The target is an ArsR-type helix-turn-helix domain protein from the candidate division MSBL1; the sequence used may cover only one domain of it.

Target sequence: MPKEWVKETPKEDHRVISRALENPLRRKIMKFIGLESEKKLEEIIENFDLHASEAKTHMSYLEEAEIVEKTDEDTSTYKLASIGRNYLKNVENV

The starting binder, a 114-residue nanobody: QVQLQESGGGLVQAGGSLRLSCAASGSDYSIDLSGWYRQAPGKQREFVAISKGRRILYAGSVKGRFTISRDNAKNTVYLQMNSLEPEDTAVYYCNVEIRGRSYWGQGTQVTVSA

The two are predicted to dock like this:
Amino acid sequence: MPKEWVKETPKEDHRVISRALENPLRRKIMKFIGLESEKKLEEIIENFDLHASEAKTHMSYLEEAEIVEKTDEDTSTYKLASIGRNYLKNVENV
Amino acid sequence: QVQLQESGGGLVQAGGSLRLSCAASGSDYSIDLSGWYRQAPGKQREFVAISKGRRILYAGSVKGRFTISRDNAKNTVYLQMNSLEPEDTAVYYCNVEIRGRSYWGQGTQVTVSA
Repeated sequence: MPKEWVKETPKEDHRVISRALENPLRRKIMKFIGLESEKKLEEIIENFDLHASEAKTHMSYLEEAEIVEKTDEDTSTYKLASIGRNYLKNVENV
Repeated sequence: QVQLQESGGGLVQAGGSLRLSCAASGSDYSIDLSGWYRQAPGKQREFVAISKGRRILYAGSVKGRFTISRDNAKNTVYLQMNSLEPEDTAVYYCNVEIRGRSYWGQGTQVTVSA
């Protein structure tokens, strides 16, 4: 049973990036962004009363996990990416 | 039409293991995103695991005990559940996305007795 799981082809390295969802603030940021809207980094900073470097770190974790993606590099505007949308659509208590 | 067939649930004692399978048929396209969710009686549905490409995320309550994986040739998603606890008792639902469309399995009961 376990042997067949390791014999996948092509051999891809599956990475576990679960730390993004373990932090309650990051889950609240996901809800603040929402399924069908965008938020600027400035809006996230103001809504959660964050230091700019702190906010950038949170967004970096969310980006790494494909939970959010930038819509505009110059303004640091974010929307939920596919993993973030799947999670938020299907979980009632974020 | 895409159809999902879930299997592998059942009754198991605490500390035991089960493997859930979710086989997608009726499409020539591969699964883009797969996930497992669960719902216990009287509770809201909760996230268990999501996989897309090389990205895998787990709920904190199952991390280290559960493993999501995929057999690309069979278009089948698995959830290996080890060290099961009574709190894992729920109906488990497979969710897959294929070409931007979301599909759900019918659910499979997992019951973990003390």

The target's site combines a hydrophobic patch (L21, A65, I67, I83, Y87), polar helix residues (S82, N86, N90) and a short strand, V16 to S18. The binder covers the patch with L33 from CDR1, framework F47, and I50 and L57 from CDR2. CDR2 also runs alongside the target strand, while binder Y37, N95 and E97 hydrogen bond to target N86.

Numbering is sequential along each chain and follows no antibody scheme. Nothing here has been made or tested: structures and binding effects are all predictions. Each round edits the binder and is compared with the current lead, initially the starting design.

## Round 1: positions 50 and 55

I50→T + R55→N gives a large predicted loss. In the lead, I50 rests against target I83 and Y87, and R55 reaches a hydrogen bond with the target's E64 backbone. The variant has no reliable placement on the target. Shorter, polar side chains probably cover less of the patch, though either edit could be responsible.

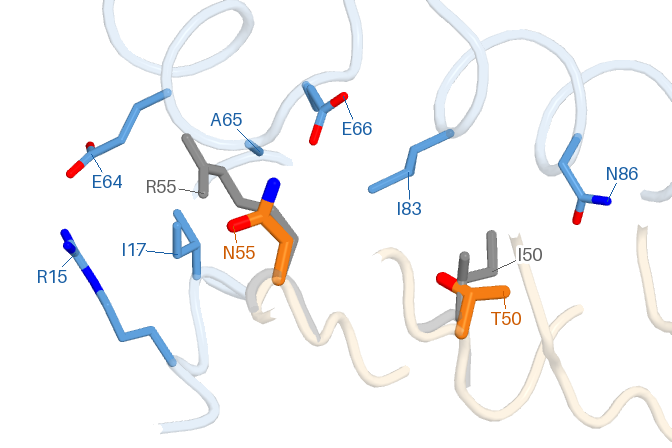
R55→N and I50→T laid onto the lead's pose near target E64 and I83, with old side chains gray, new ones orange and target residues blue. The close-ups each come from a single predicted structure, whose polar contacts are dashed; the text counts only contacts that most of the models share.

## Round 2: positions 54 and 95

With R54→K + N95→L, predicted binding is sharply reduced. R54 only grazes target D13 to R15, and lysine keeps its charge. N95 hydrogen bonds to target N86, which a leucine side chain cannot do. That makes N95→L the likelier culprit, but the variant's pose is too uncertain to check.

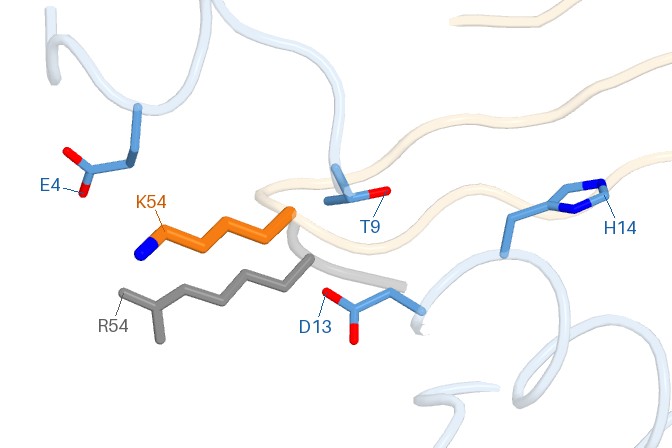
R54→K with target T9, D13 and H14.

## Round 3: positions 33, 56 and 58

L33→N + I56→P + Y58→Q ranks far lower, and no dependable complex emerges. L33 lies against target S82, I83 and N86, while I56 and Y58 hydrogen bond to the target's strand region through their backbones. Proline lacks a backbone NH and may break that pairing; asparagine would also weaken the hydrophobic cover.

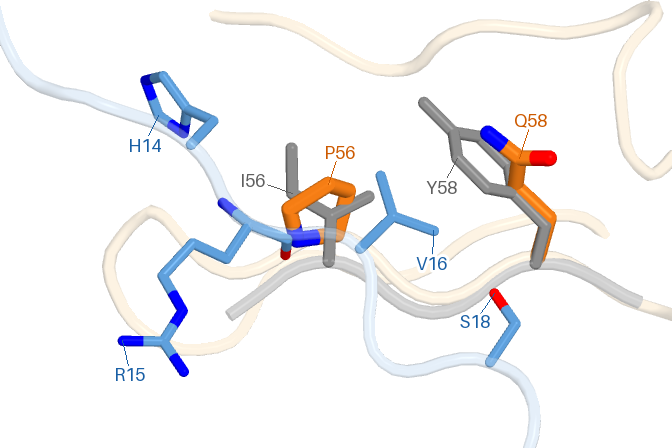
I56→P and Y58→Q laid onto the lead's pose beside target H14 to V16 and S18.

## Round 4: positions 33, 55 and 97

L33→A + R55→D + E97→R is predicted to be strongly deleterious. Its binding mode is unresolved, but each edit carries a risk. Alanine offers less surface to target I83, aspartate brings negative charge toward target E64 and E66, and arginine replaces a hydrogen-bond partner of target N86.

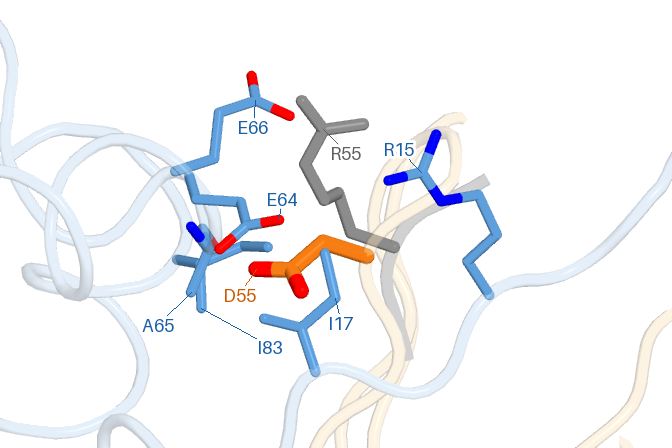
R55→D laid onto the lead's pose near target E64, A65 and E66.

## Round 5: positions 50 and 57

I50→V + L57→T is expected to hurt considerably. L57 nestles among target L21, A65, I67 and I83, and I50 covers the adjoining surface. The variant cannot be placed with confidence. Threonine may bury a hydroxyl among nonpolar groups just as valine trims the neighboring contact.

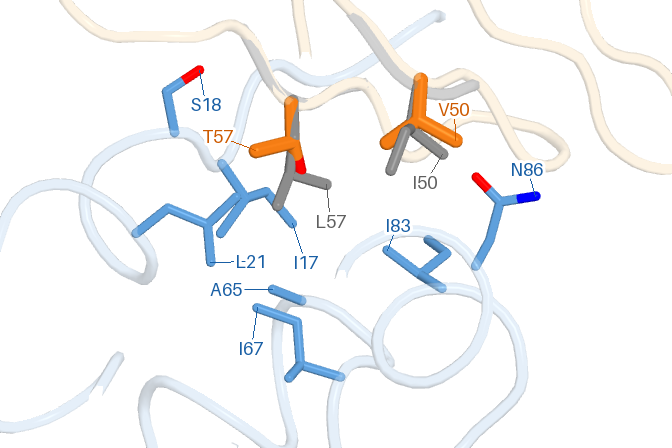
L57→T and I50→V laid onto the lead's pose near target L21, I67 and I83.

## Round 6: positions 50, 52 and 57

A large predicted loss follows I50→L + K52→M + L57→F. Methionine cannot reproduce K52's salt bridge to target E66 or its hydrogen bond to target S82, and phenylalanine may be too bulky for L57's place. Without a trustworthy pose, these effects cannot be separated.

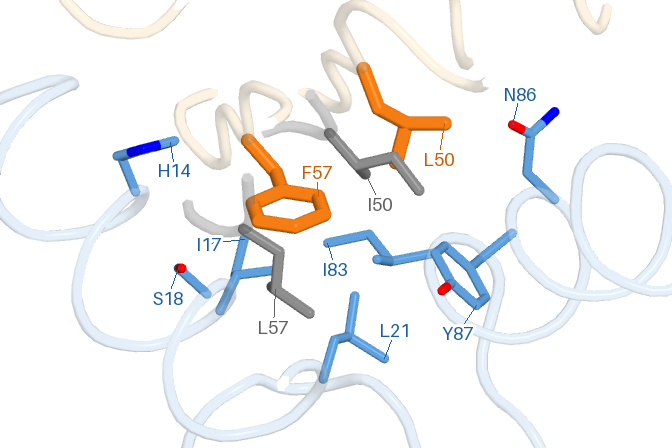
L57→F and I50→L with target L21, I83 and Y87.

## Round 7: positions 57 and 102

L57→Y + S102→G ranks lower, with an uncertain pose. S102 has no consistent contact with the target, so suspicion falls on the large tyrosine ring crowding target L21, I67 and I83. Glycine could still matter by loosening CDR3.

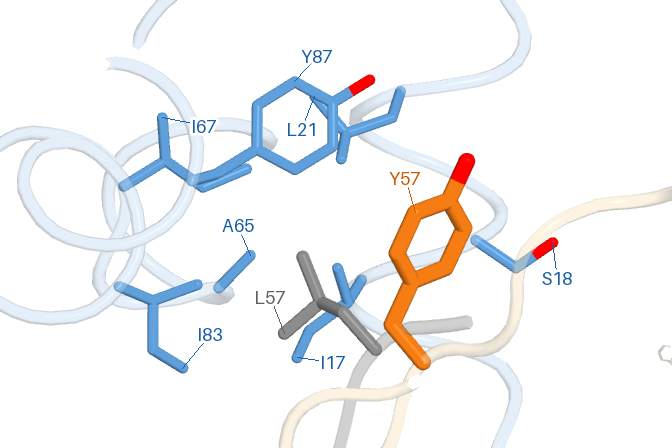
L57→Y with target L21, A65, I67 and I83.

## Round 8: positions 33, 50 and 55

For L33→I + I50→N + R55→F, predicted binding is greatly reduced. All three original residues touch target I83, and the variant finds no convincing pose. Asparagine is a poor chemical match for that surface, and phenylalanine's side chain cannot hydrogen bond to the target's E64 backbone.

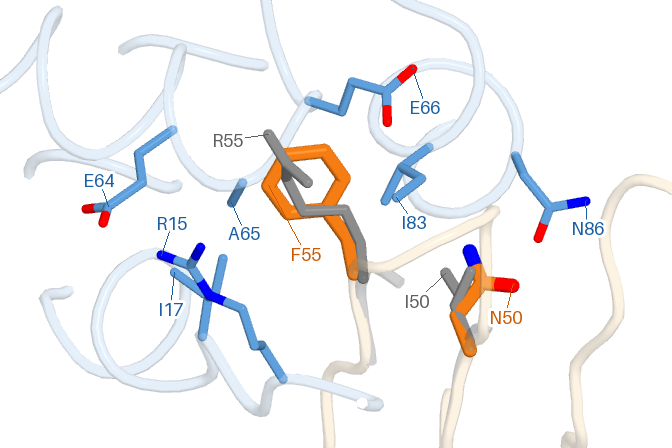
R55→F and I50→N laid onto the lead's pose near target E64, E66 and I83.

## Round 9: positions 50 and 52

I50→L + K52→R is predicted to be neutral. Leucine keeps the contact with target Y87 and trades target I83 for N86. Arginine preserves the salt bridge to target E66 and still lies against S82 and I83, though the S82 hydrogen bond goes. Keeping size and chemistry similar seems tolerable here, but the lead stays as it is.

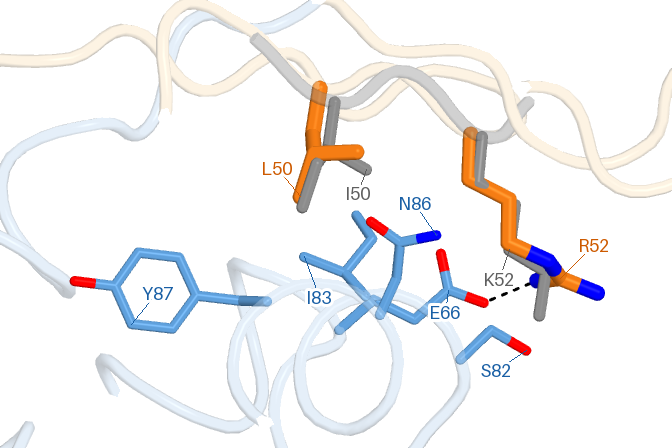
K52→R and I50→L with target E66, S82, I83, N86 and Y87.

## Round 10: positions 52, 57 and 58

K52→Y + L57→F + Y58→R is expected to hurt badly, and its placement is unreliable. The edits remove the charge facing target E66, replace the ring beside target V16 and again put an aromatic at binder position 57. Crowding there would fit rounds 6 and 7 too.

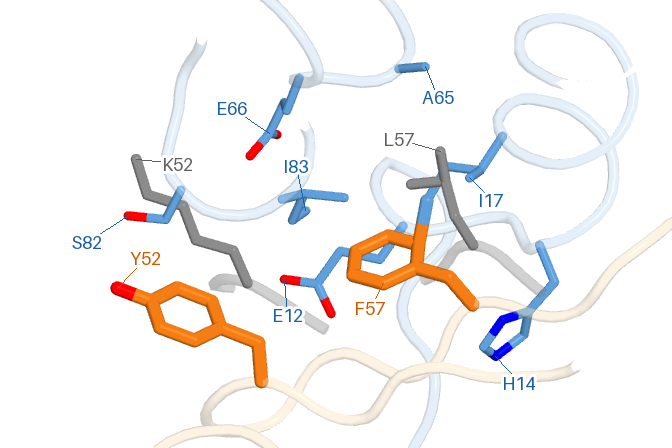
L57→F and K52→Y with target I17, A65, E66 and I83.

## Round 11: positions 55 and 95

R55→Y + N95→A brings a large predicted loss. Alanine removes N95's hydrogen bond to target N86, and a rigid tyrosine may not follow arginine's path to the target's E64 backbone. The modelled complex is too doubtful to say which matters more.

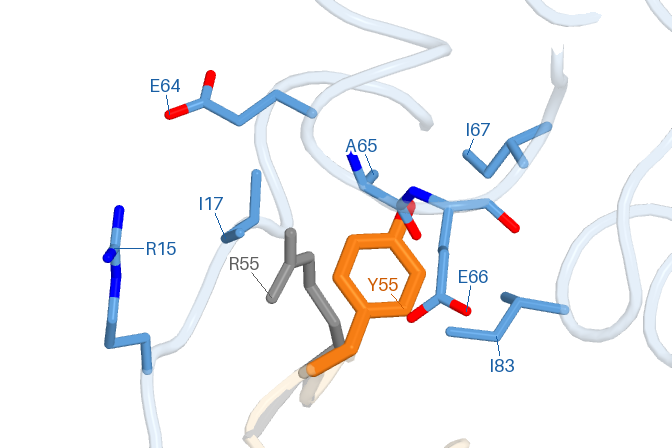
R55→Y laid onto the lead's pose near target E64, A65 and E66.

## Round 12: positions 50, 55 and 95

I50→H + R55→K + N95→H ranks far lower, with no settled binding mode. Histidine puts a polar ring against target I83 and Y87, which may be the main cost. The other edits keep hydrogen-bonding groups but change their geometry toward target E64 and N86.

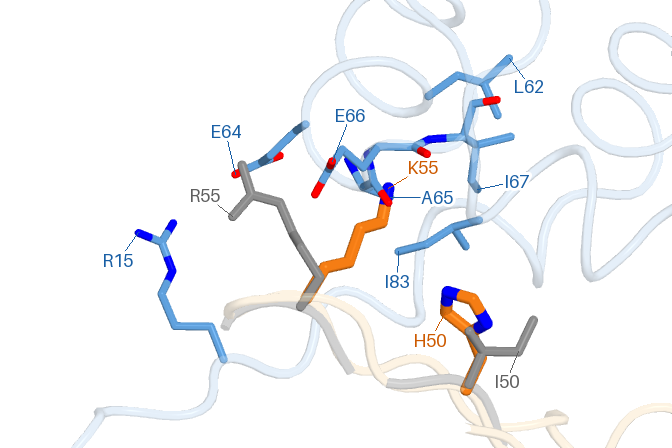
R55→K and I50→H laid onto the lead's pose near target E64, E66 and I83.

## Round 13: positions 56 and 57

I56→V + L57→V gives a large predicted gain. The backbone pairing shifts: I56 bonded to target R15 and I17, whereas V56 bonds to V16 and S18. Binder R54 now pairs with target V16, S51 hydrogen bonds to target R15, and I50 adds target N86. V57 keeps target L21 and I83 but gives up A65 and I67, and R55 leaves I83.

Valine favors strand conformations, and the smaller side chains may let CDR2 settle into a better register. The credit belongs to the pair, and both edits are carried forward.

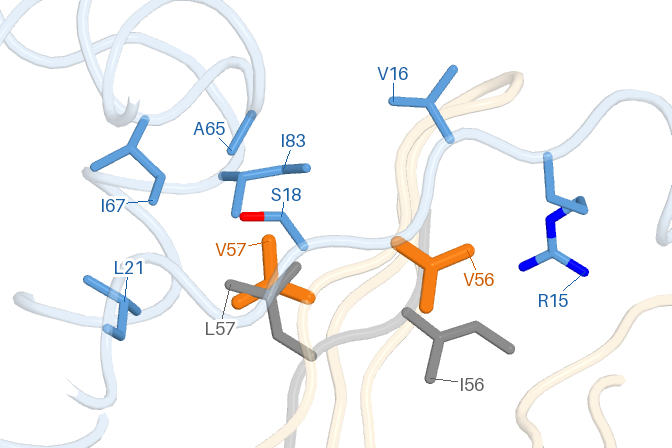
L57→V and I56→V with target V16, S18, L21 and I83.

## Round 14: positions 50 and 57

Against the new lead, I50→S + V57→T is predicted to be strongly deleterious. Both edits put hydroxyls over the target's patch, where I50 meets I83 and Y87 and V57 meets L21 and I83. No reliable pose remains. Threonine nearly matches valine in shape, so polarity is a plausible cause, although serine also loses bulk.

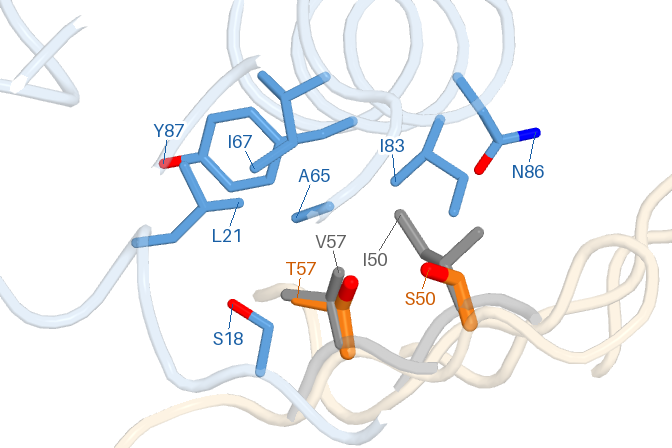
V57→T and I50→S laid onto the lead's pose near target L21, I83 and Y87.

## Round 15: positions 50 and 57

Predicted binding falls steeply with I50→L + V57→F, and the pose is again uncertain. L50 was tolerated in round 9, albeit in an earlier lead. That points toward phenylalanine, which probably overfills the space beside target L21 and I83.

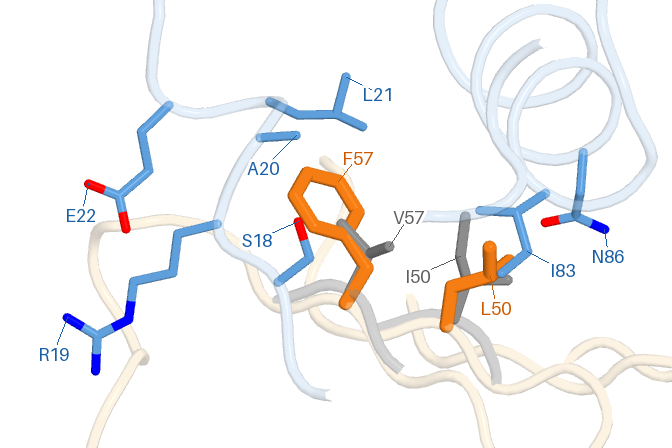
V57→F and I50→L laid onto the lead's pose near target S18, L21 and I83.

## Round 16: positions 54 and 58

R54→L + Y58→H ranks lower. L54 keeps the backbone pairing with target V16 but loses arginine's hydrogen bond to the target's H14 backbone. Y58 lay against target I17 and paired with S18, whereas H58 only brushes them. Binder S51 also loses its bond to target R15. The strand pairing appears to fray at both ends.

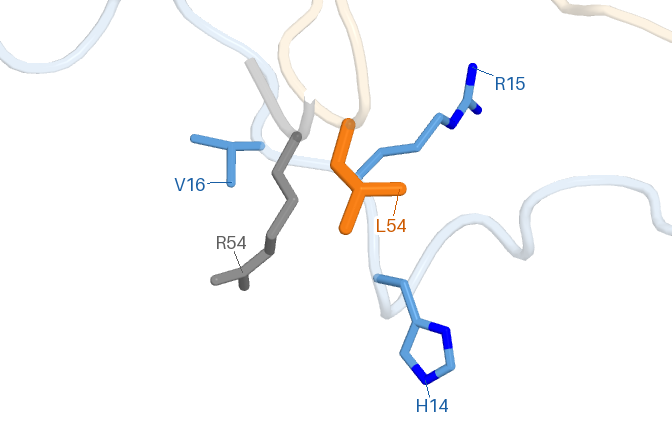
R54→L with target H14, R15 and V16.

## Round 17: positions 29, 55 and 99

Y29→S + R55→H + R99→G is predicted to be beneficial. H55 keeps the hydrogen bond to the target's E64 backbone and the contact with A65, and adds V16 and E66. Binder V57 gains target S18 and I67, while K52 loses its salt bridge to target E66.

Binder positions 29 and 99 make no lasting target contact before or after, so a snug histidine fit is the simplest explanation, though it is not tested alone. All three edits are carried forward.

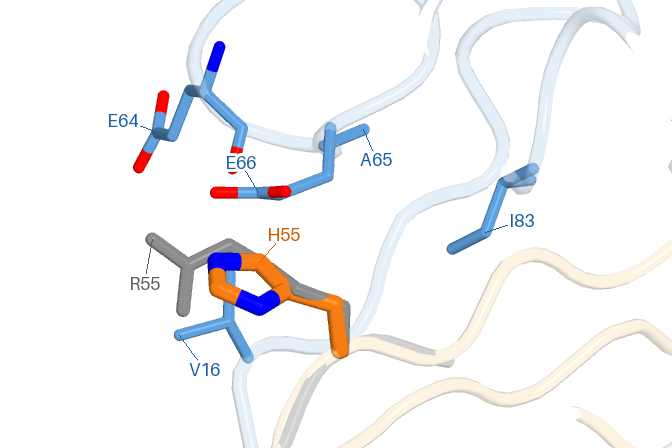
R55→H with target V16, E64, A65 and E66.

## Round 18: positions 55 and 57

H55→R + V57→L produces a large predicted loss. R55 still bonds to the target's E64 backbone but leaves V16 and A65. L57 gives up target I67 and I83, touching I17, S18 and L21 instead. Binder R54 and V56 lose their backbone bonds to the target strand.

That pairing coexisted with R55 in round 13, so the longer leucine is the likelier cause. V56 alone seems unable to hold the register.

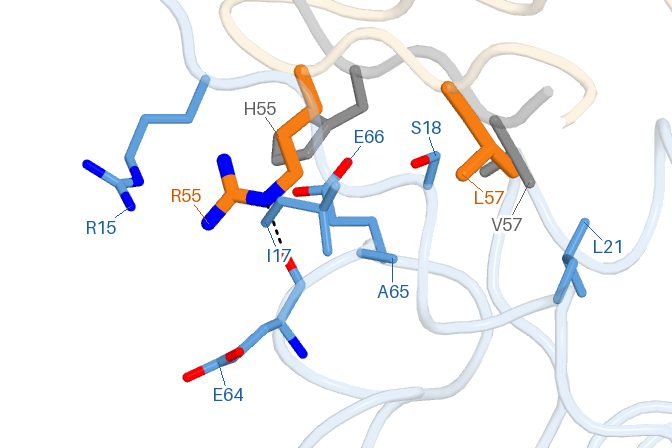
H55→R and V57→L with target I17, S18, L21, E64 and E66.

## What the target wants

The best design is the lead from round 17, carrying Y29→S + R55→H + I56→V + L57→V + R99→G. Its predicted binding is far better than the start's, and its interface is modelled with confidence.

Final sequence: QVQLQESGGGLVQAGGSLRLSCAASGSDSSIDLSGWYRQAPGKQREFVAISKGRHVVYAGSVKGRFTISRDNAKNTVYLQMNSLEPEDTAVYYCNVEIGGRSYWGQGTQVTVSA

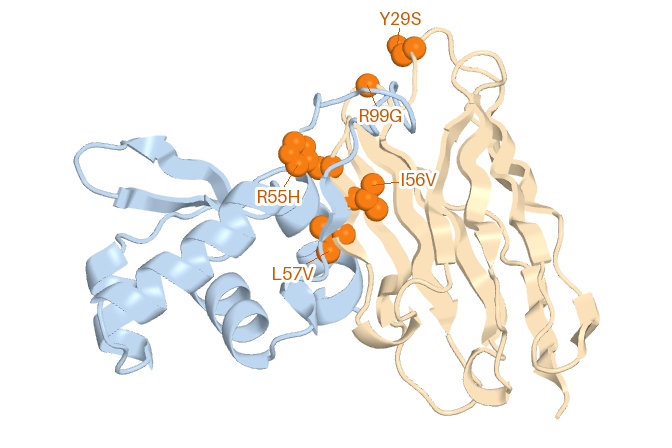
The final complex, with the target pale blue, the binder pale orange and side chains that differ from the start as orange spheres.

The predictions favor a CDR2 that pairs backbone to backbone with target V16 and S18, through binder R54, V56 and Y58. Beside that strand, the target's hydrophobic patch suits closely fitted aliphatic side chains: valine at binder position 57, isoleucine or possibly leucine at 50, and leucine at 33, supported by F47.

Around the patch, the favored design has binder H55 bonding to the target's E64 backbone and K52 to target S82; the E66 salt bridge appears dispensable. Binder Y37, N95 and E97 bond to target N86, E97 forms a salt bridge with target K89, and Y37, R45 and W104 engage target N90. The framework contacts are never varied, so their importance is inferred from structure alone.

The predictions argue against aromatics or threonine at binder position 57, polar residues at 50, proline in the pairing strand and removing the hydrogen-bond partners of target N86. Each warning comes from combined edits, so none measures the cost of a single residue.